# A helical minibinder on a CdiA-CT RNase A domain

The starting design was a 93-residue helical minibinder, laid against the bacterial CdiA-CT RNase A domain-containing protein from Nocardiopsaceae bacterium YIM 96095.

Target: MGGHTLDRHVGKDVEWLRRRAERDDLPQASSFTDQRTAEIAISNSLARNQNRIDNWINDADDAGQLVISKDPAGGNVGPIVRRDGSVKDGRKVTIVLRKDPNSDTGYRVHTAYPDK

Starting binder: NEKDKLAEKAAQILVKKALEKLKNFKSDKSLKRDLAEIFLKILEERAGIVSKEVKKIADRAADKAVEFLKKGDEDELLELAYSWFDYLIEKYQ

Here is the predicted structure of the unmutated complex.
Amino acid sequence: MGGHTLDRHVGKDVEWLRRRAERDDLPQASSFTDQRTAEIAISNSLARNQNRIDNWINDADDAGQLVISKDPAGGNVGPIVRRDGSVKDGRKVTIVLRKDPNSDTGYRVHTAYPDK
Amino acid sequence: NEKDKLAEKAAQILVKKALEKLKNFKSDKSLKRDLAEIFLKILEERAGIVSKEVKKIADRAADKAVEFLKKGDEDELLELAYSWFDYLIEKYQ
């Protein structure tokens, strides 16, 4: 689960997220509270979406990423900082998957973050 | 919900079209113009969104999109695109 999720979306505080939203010209930026929170939220969402992931993996003509957007997380998984300065609780998770023929599952989590 | 799926699809389409434009890369300026145009066309065609404010957002987003696309950072490009489509669809629909 490393990759961009750890870099930008785990353990980041509000000030860091505000700077990232400005730097990368994003309407918002968010982070899981910590690594364990991220792992639980992501694992649960992948399990709930396994049929969709299987269909995407087996579609040999689809070389793109899969976005699982705004999947309920069952609680607050970390802050969302909006460009207007407001801070919201992230109670959903958005996950971006990339195909990876070298992994046991055929895919990897490229990034994931709390969403509203 | 339908708005979430619209933003997902719009972002996937943008990344695909952006990669096609990179194959014919001429200059940063022309790539930025093409990406801004793609962003705006997707918003109009799939969400019915057209405004002067959205045009300004597309121009700025295209600058970052060029940066990510040239680095080969397709997943950062997808996050950028999804984030702005999600925001704009929520705000203007």
């Amino acid at each position: 689960m490393g990759g961009h999720t750890l870099d930008r979306h785990v353990g980041k505080d509000v000030e860091w997220l505000r700077r990232r939203a400005e730097r990368d010209d994003l309407p918002q930026a968010s982070s899981f509270t910590d690594q364990r929170t991220a792992e639980i939220a992501i694992s649960n969402s992948l399990a709930r979406n396994q049929n969709r992931i299987d269909n995407w993996i087996n579609d040999a003509d689809d070389a793109g990423q899969l976005v699982i957007s705004k999947d309920p997380a069952g609680g607050n998984v970390g802050p969302i900082v909006r460009r207007d300065g407001s801070v919201k609780d992230g109670r959903k998770v958005t996950i971006v998957l990339r195909k990876d023929p070298n992994s046991d599952t055929g895919y990897r989590v490229h990034t994931a973050y709390p969403d509203k | 919900n339908e708005k979430d799926k619209l933003a997902e699809k719009a972002a996937q389409i943008l990344v695909k079209k952006a990669l096609e434009k990179l194959k014919n890369f001429k200059s940063d300026k022309s790539l930025k113009r093409d990406l801004a145009e793609i962003f705006l066309k997707i918003l109009e065609e799939r969400a019915g969104i057209v405004s002067k404010e959205v045009k300004k957002i597309a121009d700025r987003a295209a600058d970052k999109a060029v940066e990510f696309l040239k680095k080969g950072d397709e997943d950062e490009l997808l996050e950028l695109a999804y984030s702005w489509f999600d925001y704009l669809i929520e705000k203007y629909q």

Binder helix 4 ran between the target's strands and its Asp25–Pro27 loop. Helix 3 met the target's Asp24 and Asp25, while helix 1 lay by Val67, Ser69 and Lys70. All structures and binding outcomes here are predictions, untested by experiment. Each design was built on, and compared with, the best so far, called the reference.

## Around the target's Asp25–Pro27 loop

The first design put asparagine in place of Lys64, which had lain against the target's Asp24 in a salt bridge. Per the model, this probably impaired recognition severely. No reliable pose emerged, but a short, neutral amide would presumably lack both the reach and the charge for that acidic patch.

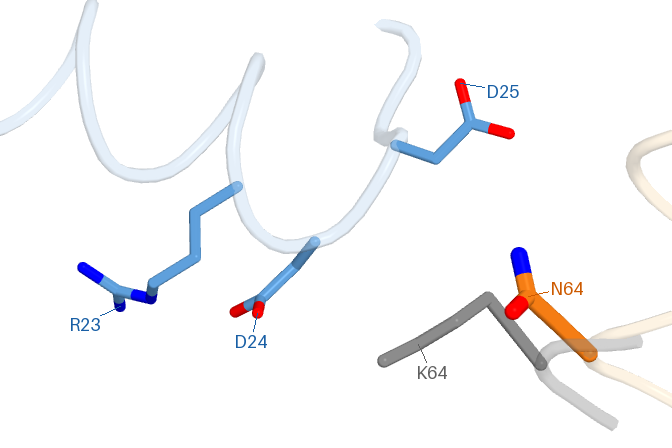
Asparagine (orange) in place of Lys64 (gray), with target Arg23, Asp24 and Asp25 in blue. Each close-up shows one of several predicted models, with close polar atoms joined by dashes; the text counts only contacts that most of the models share.

Next came glutamate in place of Gln12, which grazed target residues Gln65 to Val67, and isoleucine in place of Leu80, which rested on the target's Leu26. When these were modeled, the complex was destabilized. Its geometry was uncertain, and either the added charge or the altered branching could have been responsible.

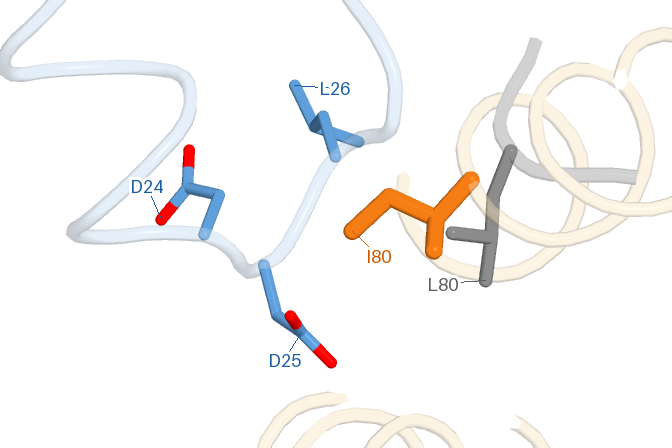
Isoleucine in place of Leu80, near target Asp24, Asp25 and Leu26.

Isoleucine in place of Arg60 was combined with glutamate in place of Asp86. The original residues had formed salt bridges with the target's Asp25 and Lys70, respectively. As for this pair, the binder ended up with much worse predicted binding and no dependable placement. Isoleucine cannot form a salt bridge, though the longer acid may also have mattered.

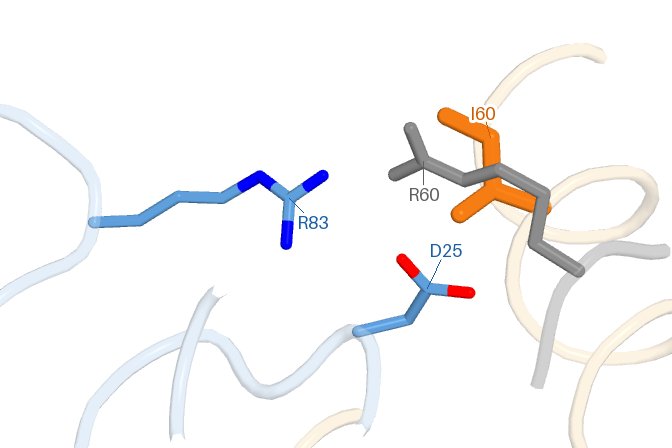
Isoleucine in place of Arg60, near target Asp25 and Arg83.

## Along binder helix 4

Another design had asparagine in place of Glu74 and tyrosine in place of Asp75. Both acids had paired with the target's Arg98, and Asp75 also hydrogen-bonded to its Gln65 and His110. Here predicted binding was essentially unaffected, so the reference stayed. Asn74 only brushed the target's Gln65, but Tyr75 lay across Gln65, Val96, Arg98 and His110, perhaps compensating for the lost salt bridges.

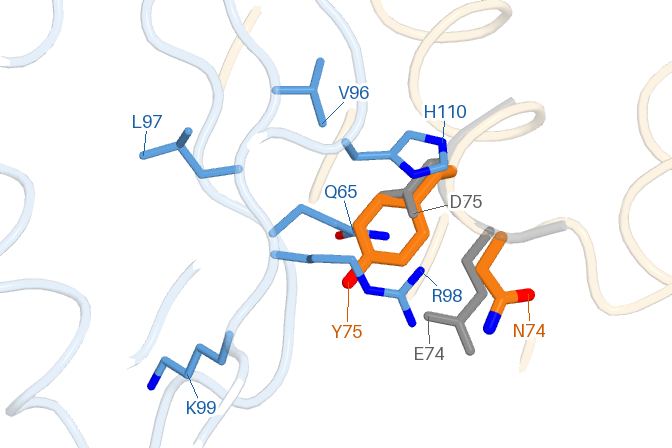
Tyrosine in place of Asp75 and asparagine in place of Glu74, with target Gln65, Val96, Arg98 and His110.

Threonine in place of Leu80 tested the contact with the target's Leu26 on its own. This variant showed reduced predicted binding. The model gave no trustworthy pose, but a smaller, polar side chain would likely cover a leucine poorly.

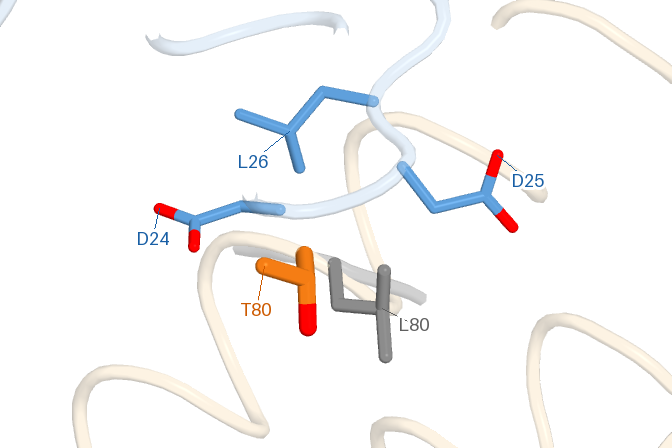
Threonine in place of Leu80, near target Asp24, Asp25 and Leu26.

Glutamine in place of Asp75 came with methionine in place of Leu80, altering the partners of the target's Gln65, Arg98 and His110, and of its Leu26. Per the model, these probably impaired recognition. Met80 still met Leu26, while Gln75 touched His110 without the former polar bonds. Neither mutation could be blamed alone.

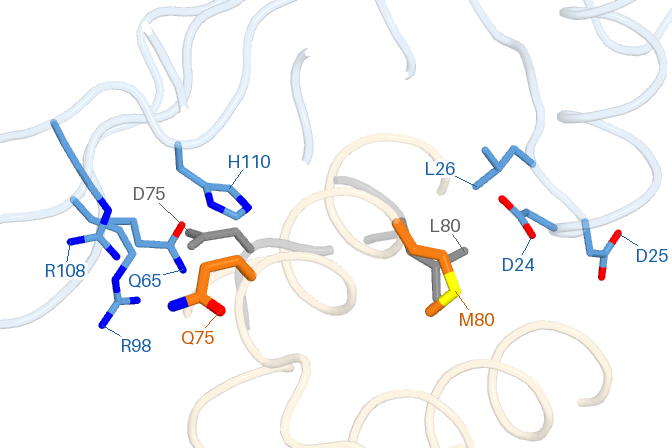
Glutamine in place of Asp75 and methionine in place of Leu80, with target Leu26, Gln65, Arg98 and His110.

One design combined aspartate in place of Glu74, tyrosine in place of Asp86 and isoleucine in place of Tyr87. The old residues had engaged the target's Arg98, Lys70 and Pro27, respectively. When this was modeled, the complex was strongly destabilized, with no credible pose. Losing a salt bridge and an aromatic contact together may have been too costly.

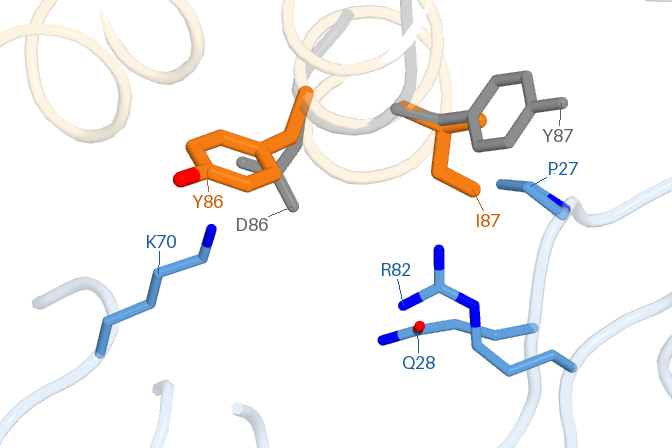
Tyrosine in place of Asp86 and isoleucine in place of Tyr87, overlaid on the reference pose near target Pro27 and Lys70.

## Helices 3 and 4 against the target's loop

Lysine in place of Arg60, the partner of the target's Asp25, accompanied tyrosine in place of Trp84. The tryptophan had covered target Asp25 through Pro27 and hydrogen-bonded to the Asp25 backbone. With these, the binder ended up far worse in predicted binding, and could not be placed reliably. Charge and aromaticity both survived, suggesting that exact shape mattered at one or both positions.

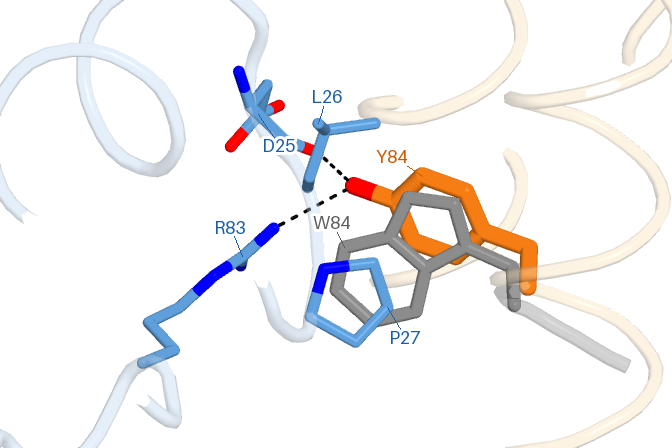
Tyrosine in place of Trp84, near target Asp25, Leu26 and Pro27.

Arginine in place of Ala61, which skimmed the target's Asp25, was paired with asparagine in place of Lys64, the partner of its Asp24. On the matter of these mutations, predicted binding suffered badly. The pose was unresolved, and a nearby positive charge apparently could not stand in for the lysine.

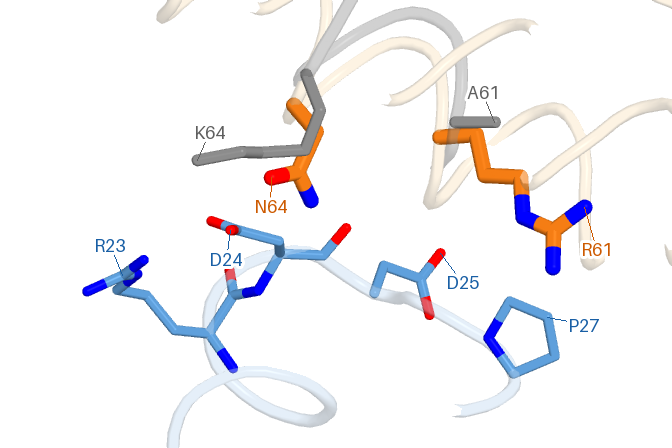
Asparagine in place of Lys64 and arginine in place of Ala61, near target Arg23, Asp24 and Asp25.

Then came tyrosine in place of Asp4, histidine in place of Lys64 and tyrosine in place of Ser83, whose target partners had been Lys70, Asp24 and Pro27, respectively. The variant showed greatly reduced predicted binding, without a convincing pose. Lost charge pairs or crowding at Pro27 could each have contributed.

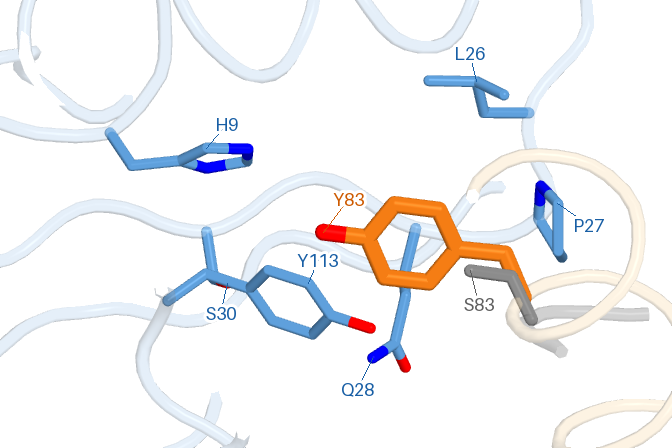
Tyrosine in place of Ser83, near target Leu26, Pro27 and Tyr113.

Phenylalanine in place of Tyr87 removed just the hydroxyl from a ring resting on the target's Pro27. Per the model, this probably impaired recognition. The ring stayed on the proline, but binder Leu78 lost touch with the target's Gln65 and Val67. Helix 4 may have shifted, although the contacts did not explain why.

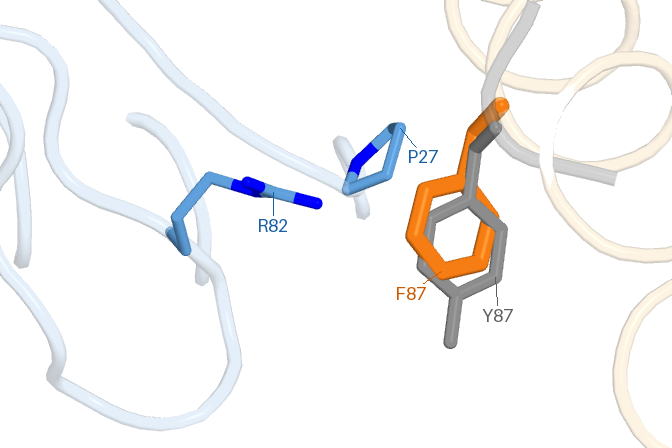
Phenylalanine in place of Tyr87, with target Pro27 and Arg82.

## The target's strands and the flanking contacts

Asparagine in place of Asp4, which had a salt bridge to the target's Lys70, came with lysine in place of Ala36, which had no consistent target contact. When these were modeled, the complex was stabilized, and this design became the reference. Asn4 still lay against Lys70, without the salt bridge, and Lys36 stayed out of the interface. The contacts offered no clear reason for the gain.

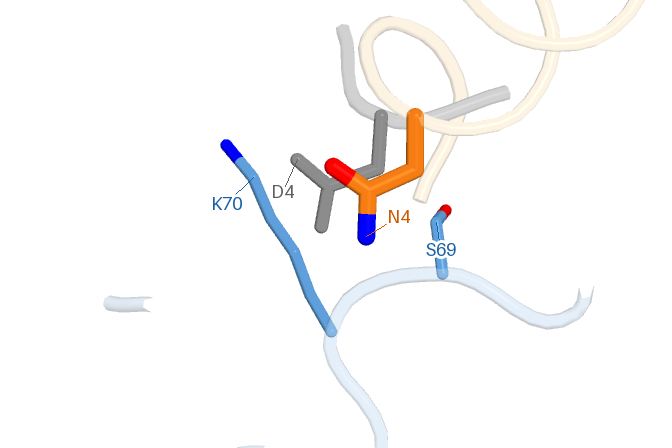
Asparagine in place of Asp4, with target Ser69 and Lys70.

Asparagine in place of Phe68, which leaned on the target's Asp24, joined tyrosine in place of Glu79, which had bonded to its His9 and Arg20 and touched Tyr113. As for this combination, the binder ended up with weaker predicted binding. Asn68 lost contact, while Tyr79 lay against all the former partners and target Leu26, but without the polar bonds. Extra packing apparently did not repay the combined losses.

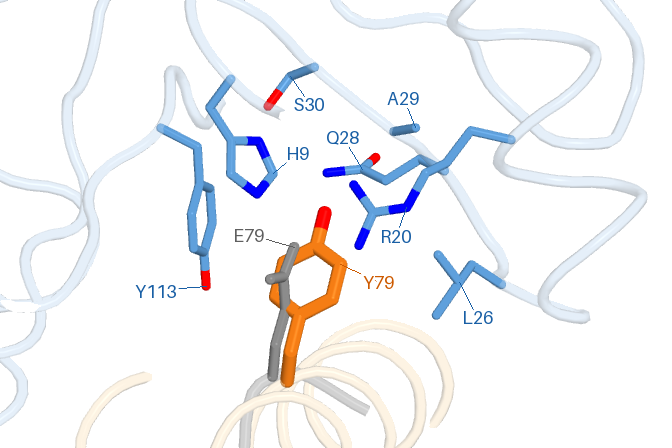
Tyrosine in place of Glu79, with target His9, Arg20, Leu26 and Tyr113.

Methionine in place of Leu78 changed the side chain seated on the target's Gln65, Val67 and Val96. Here predicted binding improved greatly, and the mutation was carried forward. Met78 kept the same partners, and binder Asn4 gained hydrogen bonds to the target's Ser69. A flexible, unbranched chain probably fitted this valine-rich strand surface more closely.

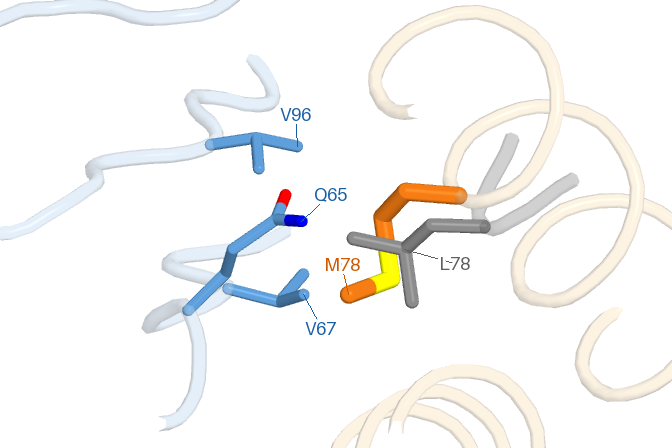
Methionine in place of Leu78, with target Gln65, Val67 and Val96.

Threonine in place of Ser83 added a methyl group where the binder met the target's Pro27. The variant showed reduced predicted binding. The proline contact persisted, but binder Asn4 and Lys64 lost packing against the target's Ser69 and Asp25, respectively. There seemed to be little spare room at this position.

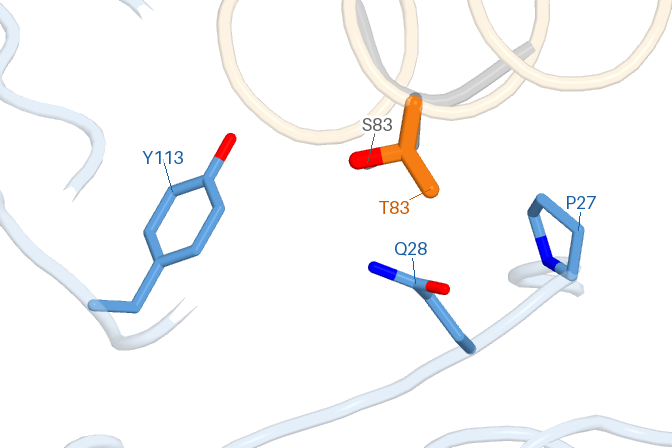
Threonine in place of Ser83, with target Pro27, Gln28 and Tyr113.

Tyrosine in place of Phe68 added a hydroxyl to the ring lying on the target's Asp24. Per the model, this probably impaired recognition. Tyr68 hardly reached Asp24, and binder Asn4 let go of the target's Ser69. The more polar ring may have seated less well.

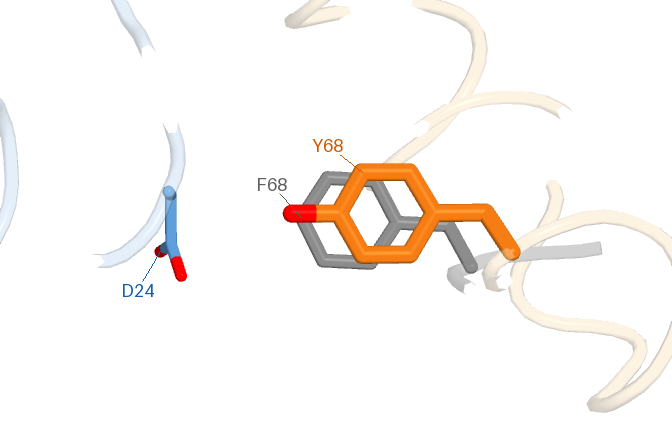
Tyrosine in place of Phe68, with target Asp24.

Leucine in place of Gln12 came with alanine in place of both Asp75 and Glu76. In the reference, Gln12 hydrogen-bonded to the target's Val67 backbone, and Asp75 touched its Thr5, His110 and Thr111. Both acids paired with target Arg8, and Glu76 also paired with Arg20 while sitting near Asp24. When these mutations were modeled, the complex was stabilized, and all were kept. Leu12 lay on the target's Gln65 and Val67, Ala75 on His110 and Thr111, and Ala76 just grazed Arg8. Binder Asp73 took up a salt bridge with Arg8, while Asn4 lost its Ser69 contacts. Added hydrophobic packing or reduced repulsion from Asp24 may have helped, but no mutation was isolated.

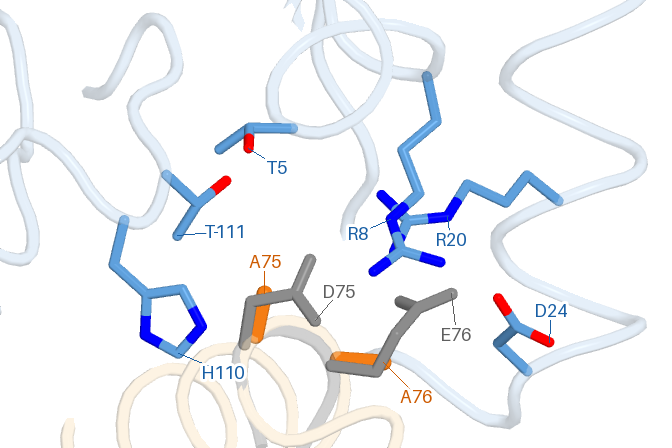
Alanine in place of both Asp75 and Glu76, with target Arg8, Arg20, Asp24, His110 and Thr111.

## What this target wants

The best design carried Asn4, Leu12, Lys36, Ala75, Ala76 and Met78. It had a confidently modeled interface and far better predicted binding than the start.

Final binder: NEKNKLAEKAALILVKKALEKLKNFKSDKSLKRDLKEIFLKILEERAGIVSKEVKKIADRAADKAVEFLKKGDEAALMELAYSWFDYLIEKYQ

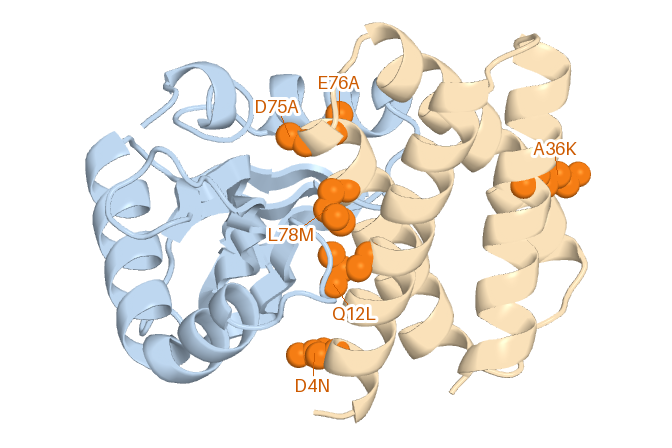
The final complex, with the target pale blue, the binder pale orange and the mutated side chains as orange spheres.

On the target's strands, the predictions favored methionine at binder position 78, the clearest single gain, with leucine at 12 supported only in combination. Against the target's Asp24–Pro27 stretch they favored the original binder residues: a long, basic Lys64, Phe68, a hydrophobic Leu80, a small Ser83 and Tyr87. Even conservative mutations there were best avoided.

Binder Arg60, Glu79, Trp84 and Asp86 also looked worth keeping, though they were only changed alongside other residues. Glu8, which bonded to the target's Arg52 and Ser69, and Tyr82, against its Ser69, went untested. The acids at binder positions 4, 75 and 76 were dispensable in the combinations that were kept, so the predictions favored a close fit over simply accumulating salt bridges.